# Designing a nanobody against an Actinomycetes cupin

How can a binder grip a surface where acidic side chains lie among prolines and aromatic rings? Covering a charged group costs it water, so it usually needs a polar partner, while nonpolar patches call for a close fit. This site on a cupin from Actinomycetes poses both problems to a nanobody. Every structure here, and every gain, loss or neutral effect, is computed rather than measured.

Target sequence: MELTQTSKAEYRFGEYGPGYLLRGPRTDFGVVQLRPGDDASNHYHAQIEESFVVLEGTCTLWIDCERSYRLSAGDVVRCDPGEMHYFVNESDELFRALFVKAPYDPADGVQVPWVPGDPVPTEAIARAKGDA

Starting nanobody: EVQLVESGGGVVQPGGSLRLSCAASGFTLEYALMYWYRQAAGIERELIARISSEGSTKYVDSVKGRFTISRDNSENTMYLQMNSLRAEDTGLYYCAKKRPGGFFDLANLIWGQGTLVTVSS

This is the structural model for those sequences.
């Protein structure tokens, strides 16, 4: 049994980014923190299912570079393998969400450069879904 | 290729007005995260206004009530209306766009060349 607290997350970029708490052997748990204006780059996982529980604040989530959702505290989101996801905190307040990744695979991540307003990367989306 | 071209700067008296334009190409401005920055001589660039993907606007306190950011999506152009200008508003004004990829910081913005605003009596 392992016990910790979300307040103990050490974020990759100091005051923002992902901060892992419990790692493996089958799942990862951590907290992602985004300050006003921060984003998390667009990416997908080939095999990982990544889930989020919003702890505080609001954030805009883009799925497959085409669909957007406004998240707030208490929302629970699951991103399936192959679903691209991009987060941006467009509010004036801190955003924090618990993330859970399963299975444990620290090498499973594919970056797809994109931000809202850019052309939709249709071929990359198809590849991520296995439709190539 | 993404390009941002600012225009509309000039010399104006205190209390005057200017309208800056930021013509965008290579992306659809309507959904983009867009910013206005300014830079006075010897000082780092300062964020002064931003517009969200859904069109909501935010301003720093020093310009709030005097400056208005807007956009014309049919012309793919963002504007900064500056009213009640003061000597301390003198500087080089830049529009900026969020760059895809990387981790968040100011190095992850795409910048125009800037347009000079001089407020002098």

Numbering runs sequentially along each chain, not by an antibody scheme, and residues belong to the nanobody unless marked as the target's. Each step alters the parent sequence, meaning the best design so far.

## CDR1 and CDR3

Problem: What does Y31R do in CDR1?

Solution: It ranks about level with the parent sequence and is not kept. Tyrosine rests against target P116, whereas arginine lies against target W62, apparently an even trade.

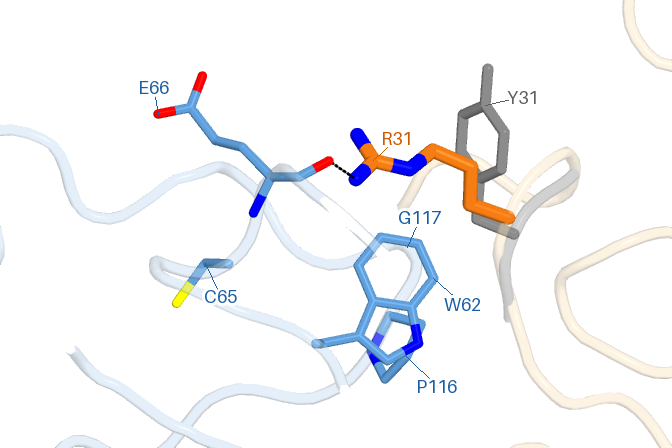
Y31R, with the old side chain gray, the new one orange and target residues, including W62 and P116, blue. These views use one predicted model apiece and draw its polar contacts as dashes; the discussion ignores those that don't recur across predictions.

Problem: How does K98Y fare in CDR3?

Solution: It is predicted to diminish binding sharply and is dropped. Lysine lies against target D39 and forms a salt bridge with it, which neutral tyrosine cannot do. The variant has no reliable modelled placement.

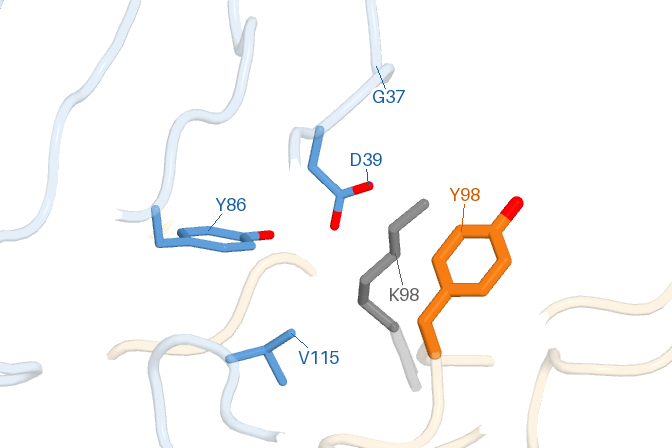
K98Y laid onto the earlier design's pose, with target G37, D39 and Y86.

Problem: What about a small polar residue there, K98S?

Solution: It ranks far lower, again without a dependable pose, and K98 stays. Since large and small replacements both suffer, the likely cause is the lost positive charge beside target D39.

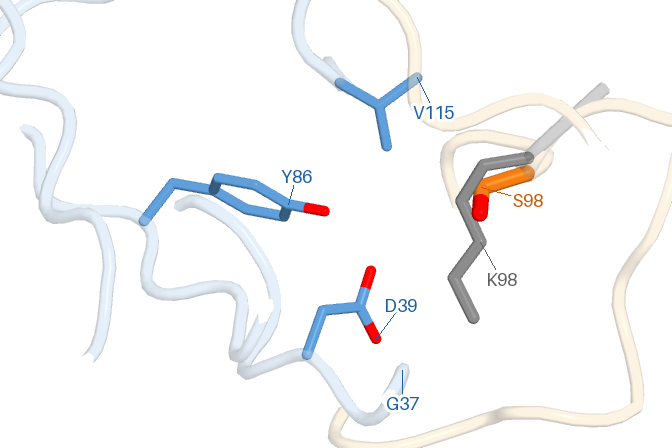
K98S with target G37, D39 and Y86.

Problem: What follows from L33F in CDR1?

Solution: The computed effect is neutral, so L33 remains. Leucine contacts target E90, and the larger ring also reaches target V88. Nearby, E54 gains a hydrogen bond to target T60 and contact with target E90, but these additions bring no clear benefit.

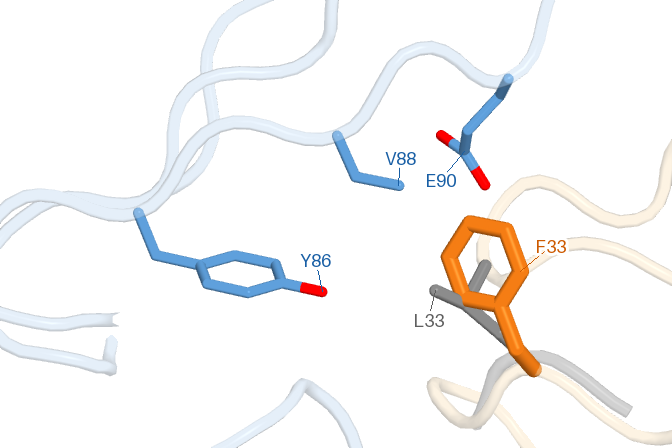
L33F with target Y86, V88 and E90.

Problem: How does F104M affect CDR3?

Solution: The ranking hardly moves, and F104 stays. Phenylalanine only grazes target G37, D38 and D39, and methionine just brushes target G37, so little seems to be at stake.

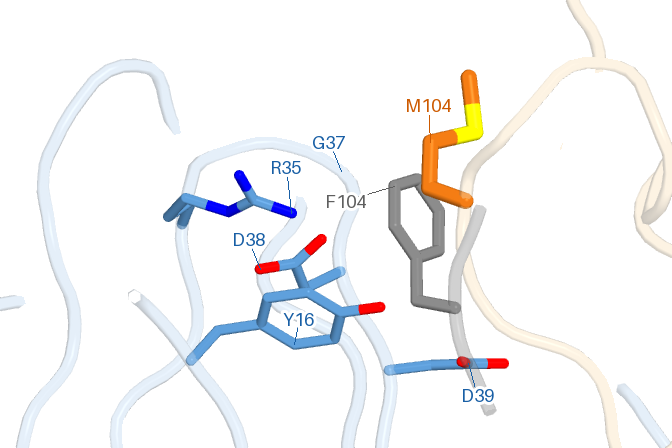
F104M with target G37, D38 and D39.

Problem: What happens with P100R in the same loop?

Solution: It is predicted to impair binding severely and is discarded. Proline nestles against target P113, W114 and V115, while the arginine variant cannot be placed with confidence. A compact, rigid ring probably suits this nonpolar stretch better than a long, charged chain.

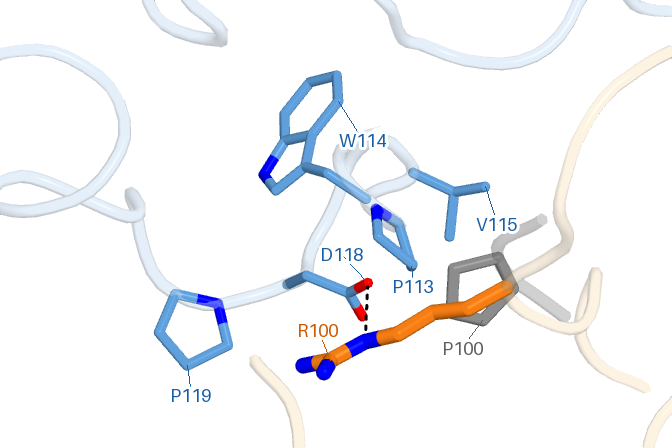
P100R with target P113, W114 and V115.

## Across the three binding loops

Problem: What does reversing a CDR2 charge with E54R do?

Solution: Predicted binding is essentially unchanged, and the parent sequence stands. Glutamate forms a salt bridge with target R70 but sits near the like charge of target E90. Arginine gives up both and contacts target T60, so the changes may cancel.

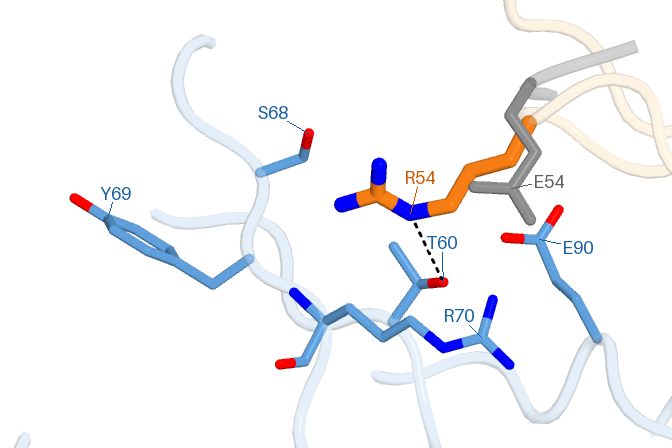
E54R with target T60, R70 and E90.

Problem: How does the isomer swap L33I fare in CDR1?

Solution: It ranks about the same and is not adopted. Contact shifts from target E90 to target V88. Together with L33F, this suggests that the position tolerates several hydrophobic shapes.

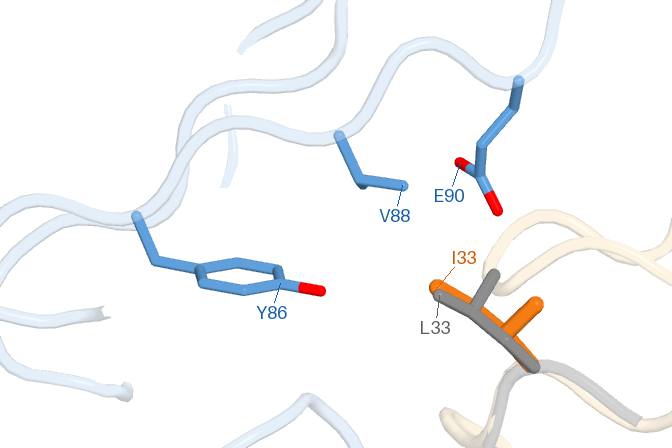
L33I with target Y86, V88 and E90.

Problem: What about the neighboring substitution A32F?

Solution: It is computed to be highly unfavorable, and A32 stays. Alanine lightly touches target P116 and G117, and the variant yields no trustworthy pose. The ring may crowd that segment or distort CDR1.

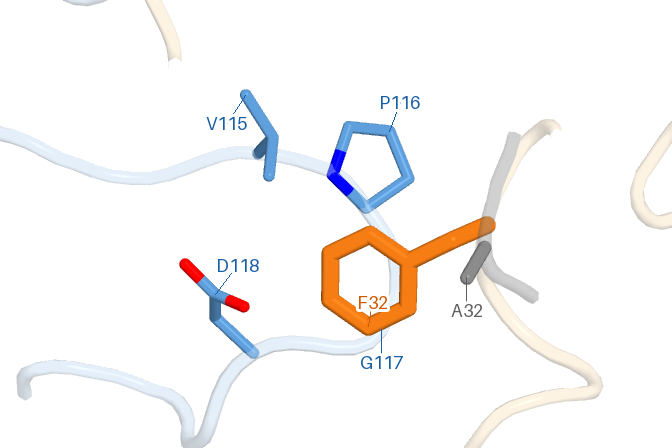
A32F laid onto the earlier design's pose, with target P116, G117 and D118.

Problem: What does G102R do in CDR3?

Solution: Its predicted effect is negligible, and it is left behind. Glycine skims target S41, and even the long arginine only skims target S41 and Q111.

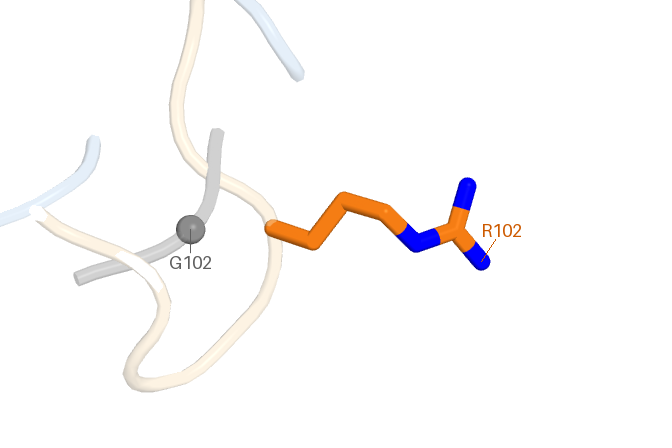
G102R, with no target residue close enough to be drawn.

Problem: How does E54W fare in CDR2?

Solution: It is predicted to boost binding greatly and enters the parent sequence. Tryptophan lies against target T60 and R70, replacing both the salt bridge and the repulsion from target E90. Elsewhere, K98 gains a hydrogen bond to the backbone of target G37, and K58 loses its salt bridge with target D92. Because E54R also removes the acid without benefit, the broad ring's packing probably explains the gain.

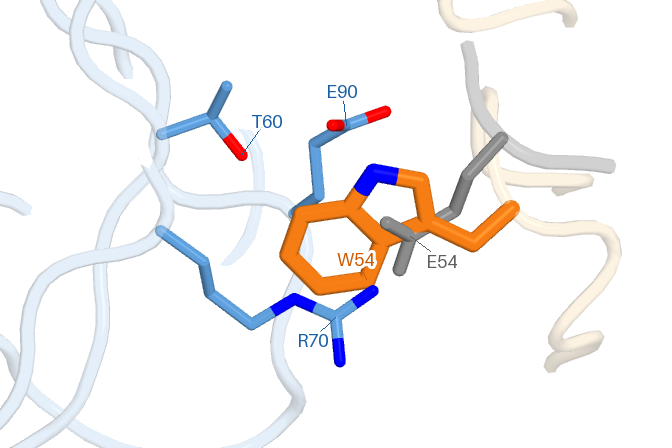
E54W with target T60, R70 and E90.

Problem: What follows from W54L in this new parent sequence?

Solution: It ranks much lower, so W54 is retained. Leucine scarcely reaches target T60, R70 and E90, and K98 loses its bond to target G37 and its packing against target D39. The restored K58 salt bridge and an L33 contact with target V88 do not compensate. Hydrophobicity alone seems insufficient here.

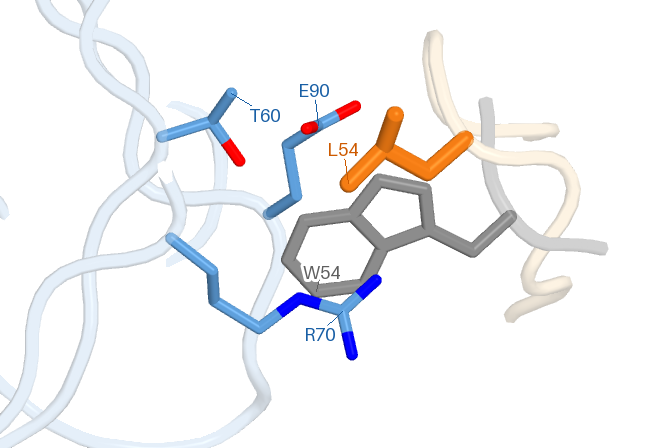
W54L with target T60, R70 and E90.

Problem: What does adding a methyl group with G101A do in CDR3?

Solution: It is predicted to improve binding and is carried forward. Glycine grazes target S41, P113 and W114, and alanine touches target S41, Q111 and P113 just as lightly. However, F103 now settles against target H43 and Q111, and its backbone hydrogen-bonds to the latter. The benefit may be indirect, with the less flexible alanine shaping the loop.

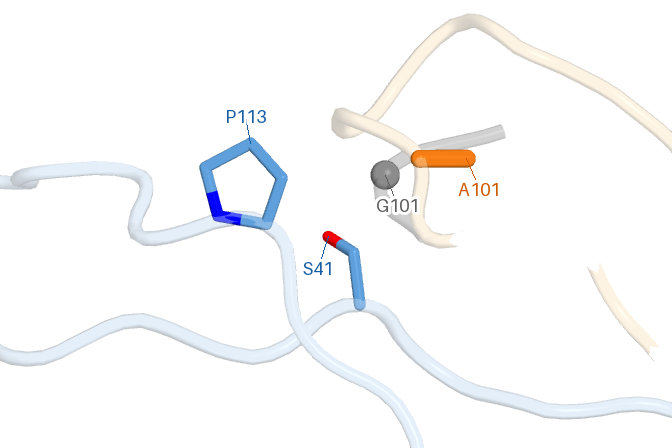
G101A with target S41 and P113.

Problem: What about G102Y next door?

Solution: It ranks level with the parent sequence and is not kept. Tyrosine packs against target Q111 and P113, where glycine offers little. F104 moves from target R12 to target F13, G17 and P18, while F103 leaves target H43 and L106 leaves target F13. Gains and losses appear to balance.

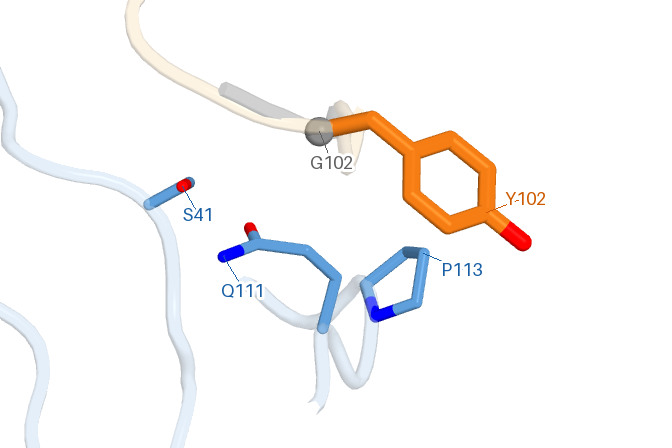
G102Y with target S41, Q111 and P113.

## CDR1 and CDR2

Problem: How does Y31L fare in CDR1?

Solution: It is computed to be neutral, and Y31 remains. In this parent sequence tyrosine contacts target W62, P116 and G117. Leucine keeps all but the proline, and F103 loses contact with target H43. An aromatic ring seems optional at position 31.

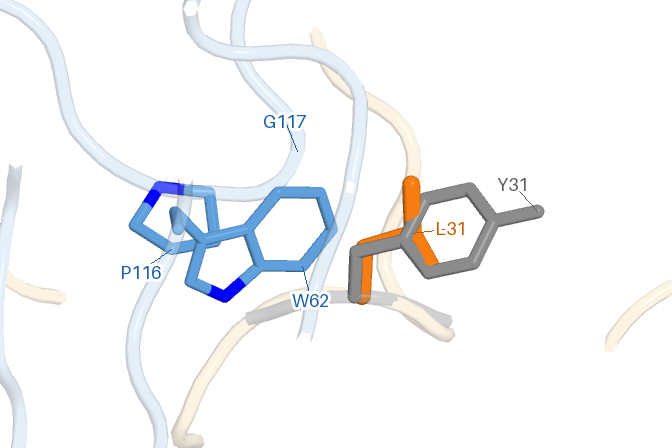
Y31L with target W62, P116 and G117.

Problem: What does S53N do in CDR2?

Solution: It is predicted to diminish binding greatly and is rejected. Serine hydrogen-bonds to target E90 through both backbone and side chain, but asparagine keeps only the backbone bond. F103 also loses its contact with target H43 and its bond to target Q111, and L106 leaves target F13. The short hydroxyl side chain probably has the geometry this acid needs.

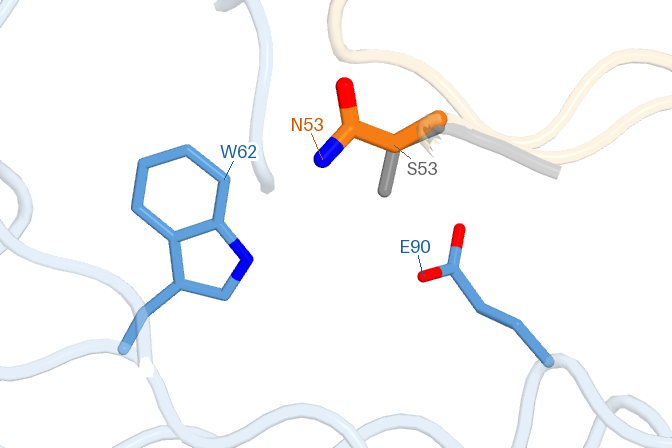
S53N with target W62 and E90.

Problem: What happens with the adjacent substitution S52E?

Solution: It ranks far lower, and S52 stays. Both residues lie against target E90, so glutamate plausibly brings repulsion and crowding. R50 loses its hydrogen bond to the backbone of target S91, and F104 and L106 part from target R12 and F13 respectively, although L33 gains contact with target V88.

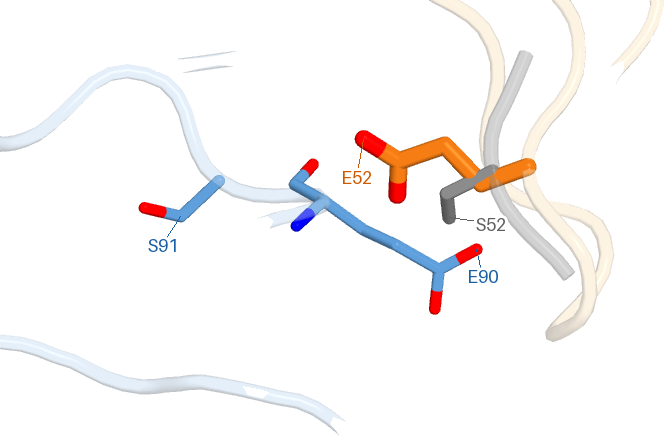
S52E with target E90 and S91.

## The whole interface

The best design is E54W/G101A, which ranks far higher than the start and has a confidently predicted interface.

Final sequence: EVQLVESGGGVVQPGGSLRLSCAASGFTLEYALMYWYRQAAGIERELIARISSWGSTKYVDSVKGRFTISRDNSENTMYLQMNSLRAEDTGLYYCAKKRPAGFFDLANLIWGQGTLVTVSS

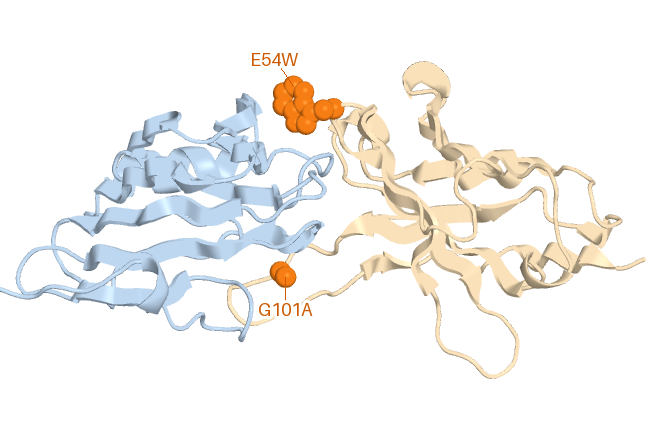
The final complex, with the target pale blue, the binder pale orange and the side chains changed by E54W/G101A as orange spheres.

The predictions favor a binder that meets the target's acids with positive charges or hydrogen-bond donors: K98 for target D39, and the small S53, beside S52, for target E90. R50 and K97 pair with target D92 and D118 respectively, and the T28 backbone bonds to target G117, though no step tests these positions.

For packing, they favor a broad aromatic ring at 54 over target T60 and R70, proline at 100 against target P113 to V115, and alanine at 101, which appears to help seat F103. Positions 31, 33, 102 and 104 tolerate the substitutions tried without clear gain. The predictions argue against bulk at 32, acid at 52, asparagine at 53, leucine in place of W54, a neutral residue at 98 and arginine at 100.